# Designing a minibinder against holo-[acyl-carrier-protein] synthase

The starting design was a helical minibinder of 64 residues that rested mainly through its second and fourth helices on the target, holo-[acyl-carrier-protein] synthase from Desulfurobacteriaceae. Every structure described here, and every gain, loss or tie, was computed rather than measured.

Target sequence: MLLSCGVDIVSIKRVEKLLERYGDRFIKKVFPEGIEYCYQKRKGELAGCIAARFALKEAIIKALSGIEKKVTLSEIVIIGGGKNLEVKLKNHKEIQLIYSISHEKDYAVAMVNVIKLK

Starting design: DLVELMREYLETGSSDVHLAIIDYILARPKDEAEDALEEARIAFAGDNSVAGQIIYENAKRFIQ

Folding the sequences together gives this model.
């Protein structure tokens, strides 16, 4: 059963500025699970990869807020990437997420559908 | 002003505003960020919305 959806768009330049200013402090606070997949990409693509993951976390936060469930950035665990992208929630195990991310030169976008499991 | 940023995020859901909140917290010594967050908590004391709680909890995690 579809409970809600969320969409988010993130400026890659905005994320790049935070990465330049704070480096690992920013990454560890937003992505305590790590961003290993993003480090494997070409260096010029790092900020876009990170921005897409941030957009995905934001889309999930918005979608769950719409059904009155709270989740923080650190409670959303993003693992892998590309075809093997996987999202796990530390809480709300009754929920399945169906999601997709993409980015171009300037923006990253994410969408998510929230589906109830039995 | 952290309160103003959090209010704007509640209204718009903007990722750029959320990133500005993160920037605000990371740019300051821990004690100043804690004081600003406590002021924001007091300002939202009457707001029982799930969205308000999410914003507060996310901001709080950036101090620790």
């Amino acid at each position: 059963m579809l409970l809600s959806c969320g969409v988010d768009i993130v400026s890659i330049k905005r994320v790049e500025k935070l990465l330049e200013r704070y480096g690992d402090r920013f990454i560890k606070k937003v992505f305590p699970e790590g961003i290993e997949y993003c480090y494997q990409k070409r260096k010029g693509e790092l900020a876009g990869c990170i921005a897409a993951r941030f957009a995905l976390k934001e889309a999930i936060i918005k979608a769950l807020s719409g059904i009155e469930k709270k989740v923080t950035l650190s409670e959303i665990v993003i693992i892998g990437g590309g075809k093997n992208l996987e999202v796990k929630l530390k809480n709300h195990k009754e929920i399945q997420l169906i999601y997709s991310i993409s980015h171009e030169k300037d923006y990253a976008v994410a969408m998510v559908n929230v589906i109830k499991l039995k | 002003d952290l309160v103003e940023l959090m209010r704007e995020y509640l209204e718009t859901g903007s990722s750029d505003v959320h990133l500005a909140i993160i920037d605000y917290i990371l740019a300051r010594p821990k004690d100043e960020a804690e004081d600003a967050l406590e002021e924001a908590r007091i300002a939202f004391a009457g707001d029982n919305s799930v969205a308000g709680q999410i914003i507060y909890e996310n901001a709080k995690r950036f101090i620790q």

On binder helix 2, L19, I22 and L26 covered a largely hydrophobic target surface that included L18, Y22, F26 and F54. Polar contacts flanked them: binder S15 hydrogen-bonded to target D8, binder D23 paired with target R21, and binder H18 joined Y9 of helix 1 in bonding to target E58. Helix 4 laid V50, I54, N58 and R61 along the target stretch from I61 to S74, with binder F62 reaching target K29, V30 and L73.

Each step altered the best design so far, called the current lead, and was compared with it.

1. The first step combined S15R with I54S. Binder S15 had hydrogen-bonded to target D8, and I54 had rested on target I61 and K70. Against the starting design, the variant lost heavily on predicted affinity. It could not be placed reliably on the target. Crowding at 15 and lost hydrophobic contact at 54 were both plausible causes.

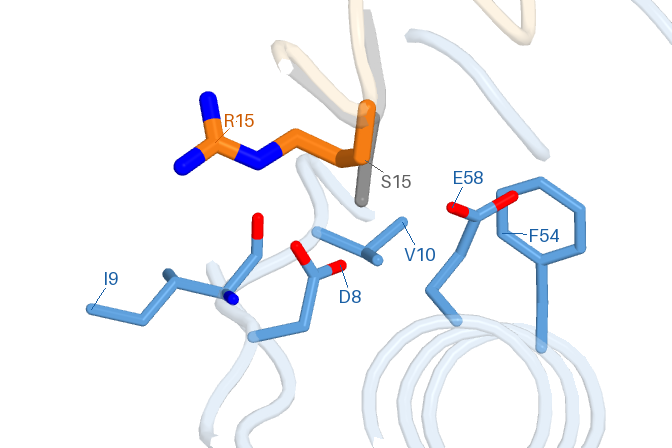
S15R near target D8, F54 and E58, with the old side chain gray, the new one orange and target residues blue. Dashes in these pictures mark polar contacts in a single prediction; only those that persist from model to model count as bonds in the text.

2. S15K alone replaced the serine that bonded to target D8. Relative to the current lead, it made the design a much poorer predicted binder. Again no dependable bound structure emerged. Although lysine could in principle pair with aspartate, this site probably lacked room for a long side chain.

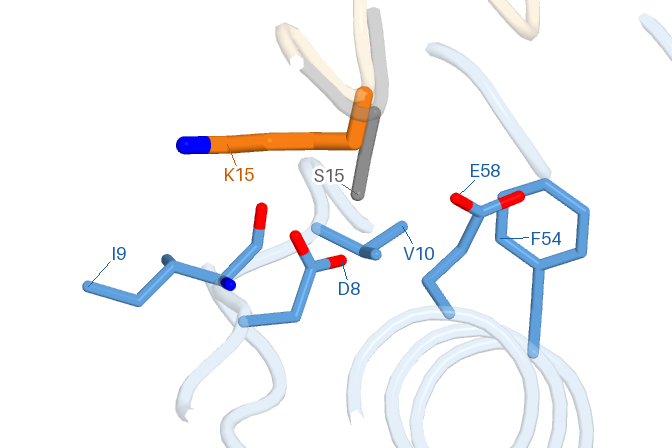
S15K with target D8, I9, V10, F54 and E58.

3. L26M came with F62D. Binder L26 had lain against target Y22, R25 and F26, and F62 against target K29, V30 and L73. For this pair, computed binding was about steady, and the lead stayed. Methionine kept leucine's packing partners and added target K29, while aspartate touched only K29. Either the phenyl ring was dispensable or the changes offset each other.

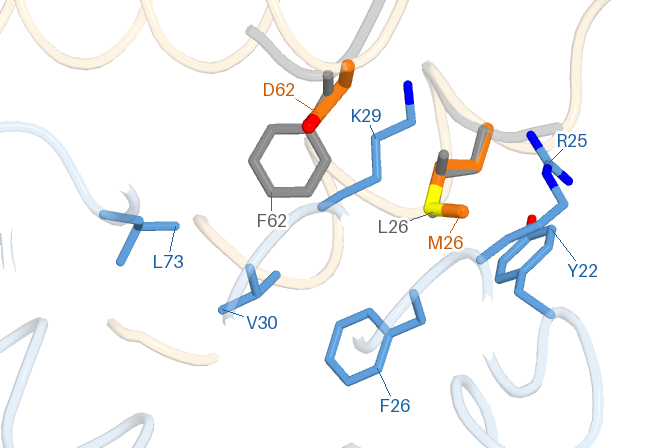
L26M and F62D with target Y22, R25, F26, K29, V30 and L73.

4. D23V was paired with N58S. Binder D23 had formed a salt bridge with target R21 and hydrogen bonds with Y22, while N58 had bonded to the backbone of target L73. With both installed, the design was predicted to be a far inferior binder. Its placement was too uncertain to assign contacts. Losing polar anchors on two helices was a likely cause, though their shares could not be separated.

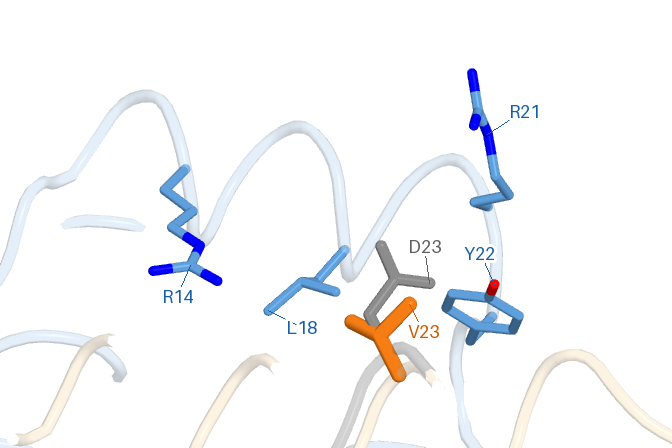
D23V with target R14, L18, R21 and Y22.

5. D16N and R61E changed a helix 2 aspartate that grazed target R14 and a helix 4 arginine that bonded to target S74. Together they improved predicted binding, and both were carried forward. N16 bonded to the backbone of target S11 and leaned on R14, while E61 bonded to target T72 and S74. The added hydrogen bonds may have helped, but neither change was tested alone.

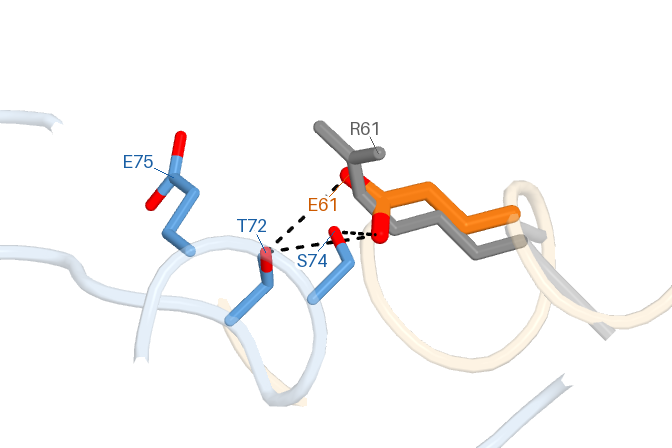
R61E with target T72, S74 and E75.

6. E61Y replaced the new glutamate, which had bonded to target T72 and S74. Against the current lead, the variant roughly tied on predicted affinity and was not kept. Tyrosine lay against target K29 and S74 and bonded to the K29 backbone, apparently trading one set of contacts for another of similar worth.

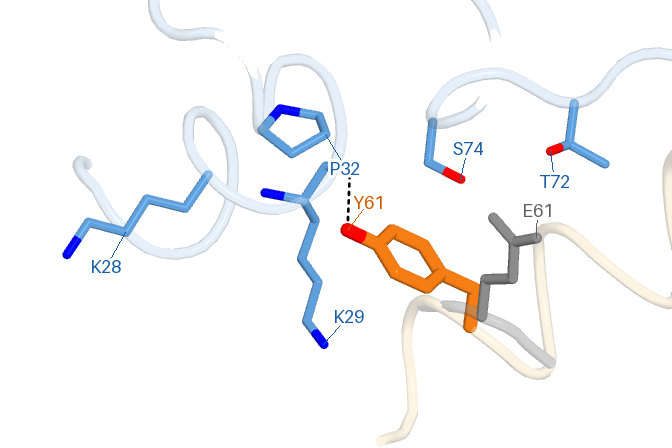
E61Y with target K29, T72 and S74.

7. I54V trimmed one carbon from the helix 4 residue that rested on target I61 and K70. Relative to the current lead, it made the design a much better predicted binder, and it was kept. Valine held both contacts and added target V71. The smaller branched side chain may have let the helix settle more comfortably, although the contacts alone hardly explained so large a gain.

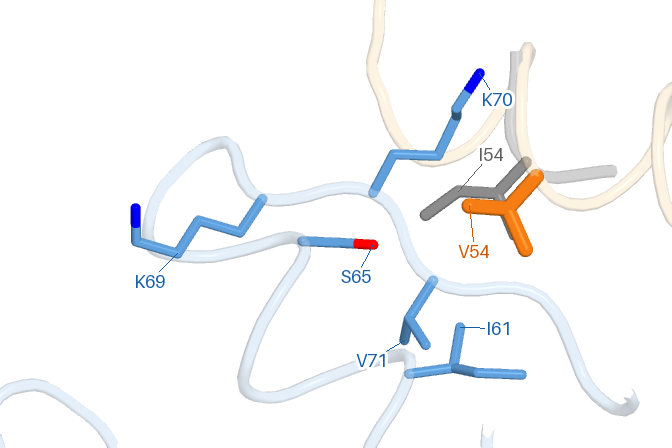
I54V with target I61, S65, K70 and V71.

8. N58D and E61H altered the asparagine bonded to the backbone of target L73 and the glutamate bonded to target S74. For this pair, modelled binding held about level, so neither was retained. D58 preserved the contacts of asparagine, and H61 met target K29 and S74 much as tyrosine had. The similar shapes of aspartate and asparagine probably made that exchange tolerable.

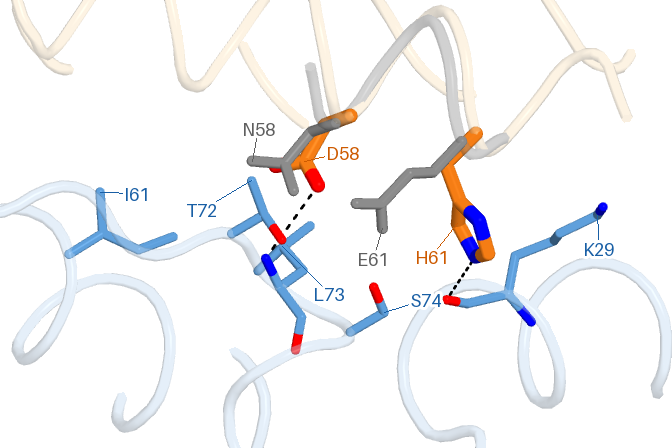
N58D and E61H with target K29, T72, L73 and S74.

9. L26F was combined with F62V. The leucine had touched target Y22, R25 and F26, and the phenylalanine target K29, V30 and L73. With both installed, the design was expected to be a roughly equivalent binder, and the lead stood. The new ring at binder position 26 also reached target K29, which V62 only brushed. A gain at one site may have balanced a loss at the other.

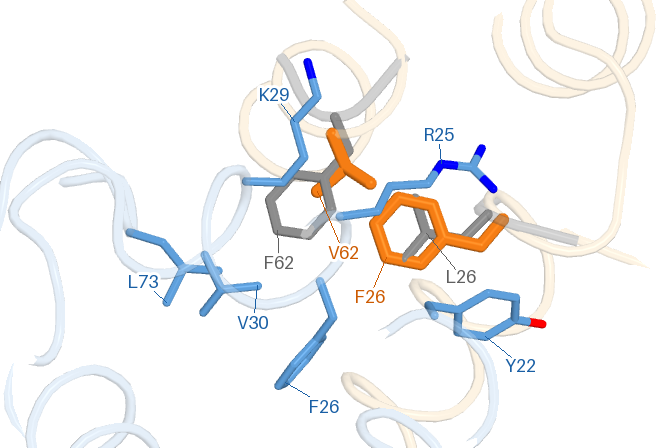
L26F and F62V with target Y22, R25, F26, K29, V30 and L73.

10. L26V shortened the same leucine lying across target Y22, R25 and F26. It sharply impaired predicted binding. Valine kept the backbone hydrogen bond to target R25 but packed against Y22 alone. It was probably too short to cover this patch, and its branching near the backbone also tends to suit helices less well.

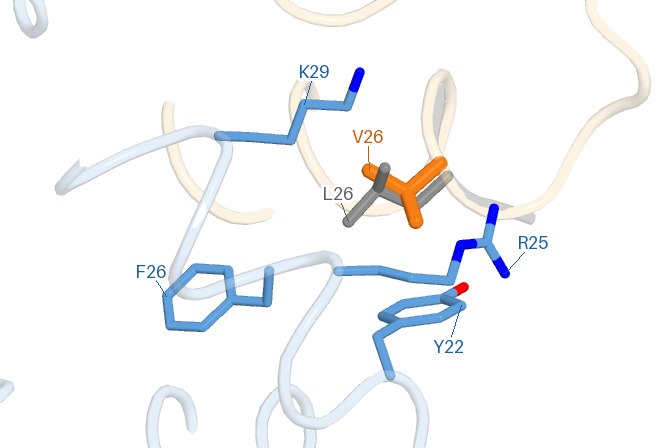
L26V with target Y22, R25, F26 and K29.

11. V50Y and N58Y put two tyrosines on helix 4, where V50 had touched target S65, E68 and K70, and N58 target T72 and L73. Against the current lead, the variant lost by a wide margin on computed affinity. Y50 no longer met S65, Y58 gave up T72 and the bond to the L73 backbone, and binder V54 left target I61. One or both rings may have displaced the helix.

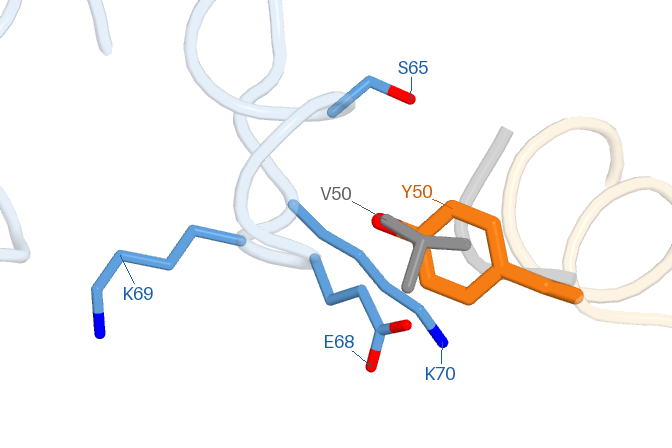
V50Y with target S65, E68, K69 and K70, the old binder laid onto the new pose.

12. S15Y came with E57T. Binder S15 had bonded to target D8 and touched F54, while E57 on helix 4 had formed a salt bridge with target K70. For this pair, predicted binding was far lower. Tyrosine lay along target I9, V10 and S11 without the D8 bond, and threonine hydrogen-bonded to K70 in place of the salt bridge. The result fitted a need for a small residue at 15, though E57T may have contributed.

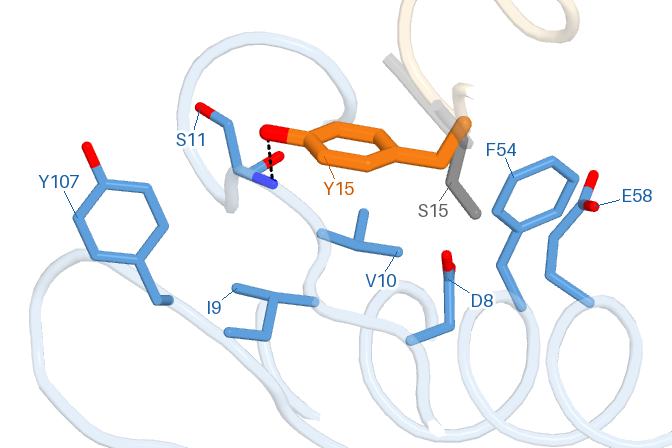
S15Y with target D8, I9, V10, S11 and F54.

13. L26E and N58A replaced the leucine on target Y22, R25 and F26 and the asparagine on target T72 and L73. With these installed, the design was modelled as a far inferior binder. Glutamate formed a salt bridge with R25 but lost target F26, and alanine made no lasting contact. The new charge pair seemingly could not repay the lost packing and hydrogen bonding.

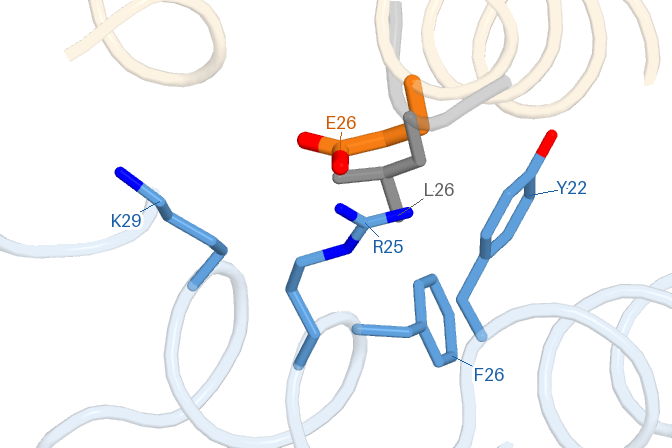
L26E with target Y22, R25, F26 and K29.

14. E57D shortened the acidic side chain that lay against target K70 and paired with its charge. It made little difference to predicted binding and was not adopted. Aspartate kept the salt bridge without the packing, suggesting that the extra length mattered little.

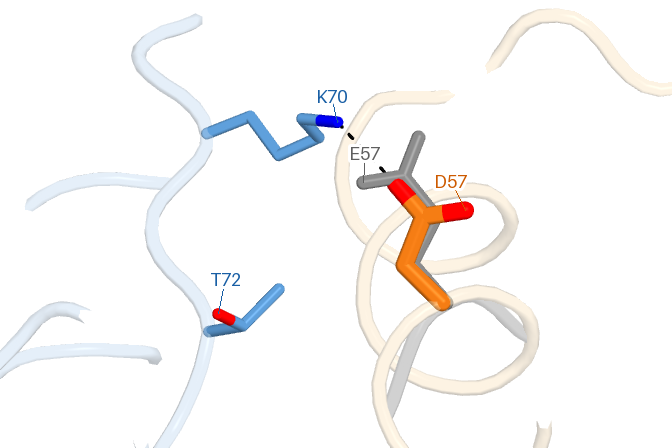
E57D with target K70 and T72.

15. L26F returned, now with F62L. Binder L26 had covered target Y22, R25 and F26, and F62 had met target K29, V30 and L73. Against the current lead, the variant won on predicted affinity, and both changes were kept. Binder F26 again added target K29, L62 only skimmed K29 and V30, and binder L19 and I22 gained target R14 and L18, respectively. The sole difference from step 9 was leucine for valine at 62. Its faint contacts did not explain the advantage, which may have been indirect.

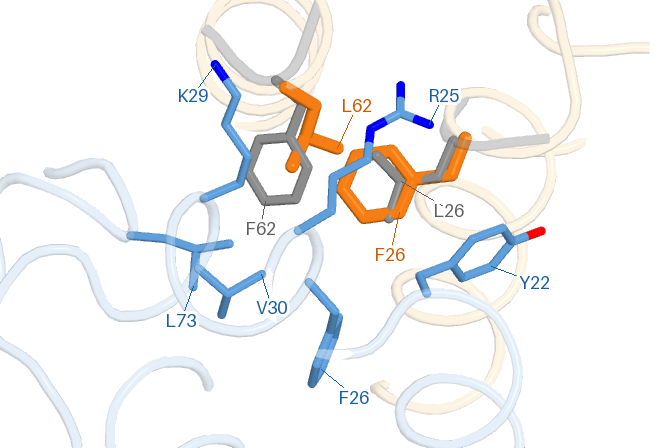
L26F and F62L with target Y22, R25, F26, K29, V30 and L73.

16. H18R changed the helix 2 histidine that sat among target F54, E58 and L73 and hydrogen-bonded to E58. Relative to the current lead, it made the design a poorer predicted binder. Arginine formed a salt bridge with E58 but lost L73, and binder S15, N16 and V54 also shed contacts. The longer side chain probably disturbed the surrounding fit.

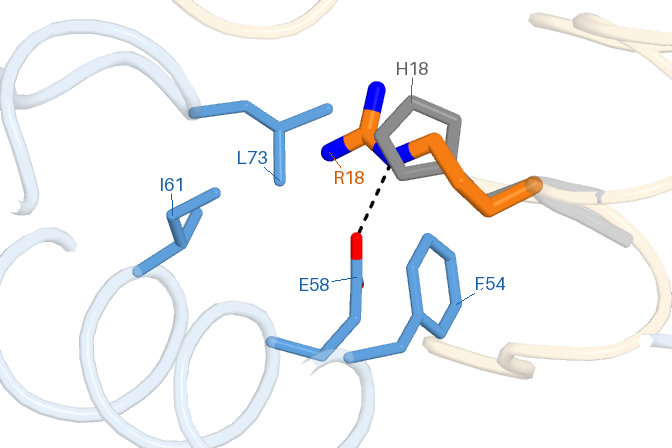
H18R with target F54, E58, I61 and L73.

17. E61K reversed the charge of a residue that bonded to target T72 and S74 and, through its backbone, to K29. For this change, computed binding stayed about the same, and glutamate remained in the lead. Lysine kept those bonds and added a salt bridge with target E75. Such pairs often yield little when exposed to water, which may have applied here.

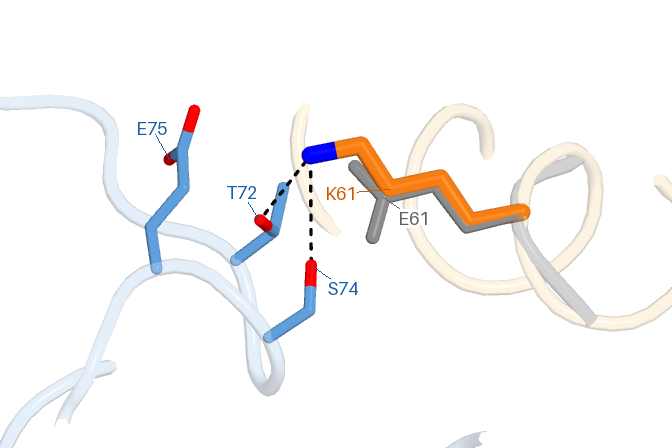
E61K with target T72, S74 and E75.

18. H18Y put a larger ring in place of the histidine that bonded to target E58 and touched F54 and L73. It was predicted to impair binding. Tyrosine kept the packing partners but lost the hydrogen bond, and binder L19 came away from target F26. Taken with H18R, this suggested that the site favored histidine's combination of compact shape and hydrogen bonding.

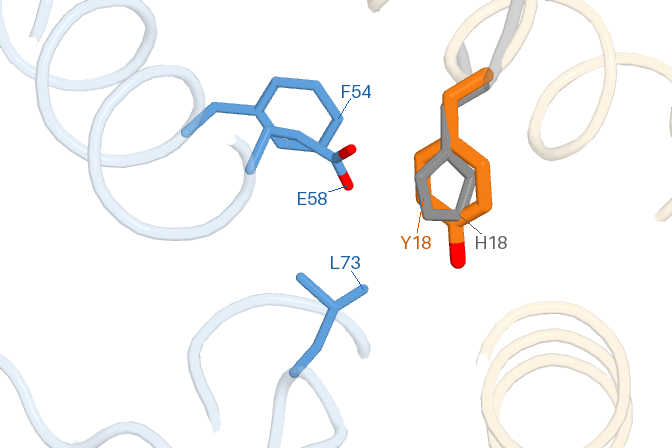
H18Y with target F54, E58 and L73.

The best design overall came from step 15. It carried D16N, L26F, I54V, R61E and F62L, and was predicted to bind far better than the starting design.

Final design: DLVELMREYLETGSSNVHLAIIDYIFARPKDEAEDALEEARIAFAGDNSVAGQVIYENAKELIQ

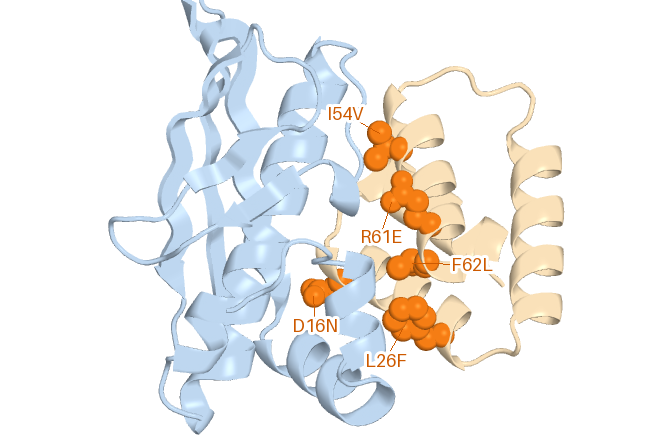
The whole final complex, with the target pale blue, the binder pale orange and side chains that differ from the start as orange spheres.

On helix 2, the predictions favored a hydrophobic strip bordered by well-fitted polar residues. Binder L19 and I22, never varied, covered target L18, F26 and F54. Position 26 suited a sizeable nonpolar side chain, whether leucine, methionine or, in the best design, phenylalanine. Serine at 15 and histidine at 18, facing target D8 and E58, outperformed every variant that replaced them. Binder N16 and D23 supplied further polar contacts, though neither was tested in isolation.

On helix 4, the predictions favored compact residues: valine at 54, probably valine at 50, and asparagine or aspartate at 58 to bond to the backbone of target L73. Either acid served at 57, position 61 accepted varied chemistry, and leucine did better than valine at 62 alongside binder F26. The choices to avoid were bulky residues at 15, arginine or tyrosine at 18, and valine at 26. Paired changes also cast doubt on glutamate at 26, tyrosine at 50, serine at 54, and removing the polar contacts at 23 or 58. No variant that added a salt bridge improved predicted binding, so a close fit appeared to matter more to this target than extra charge pairs.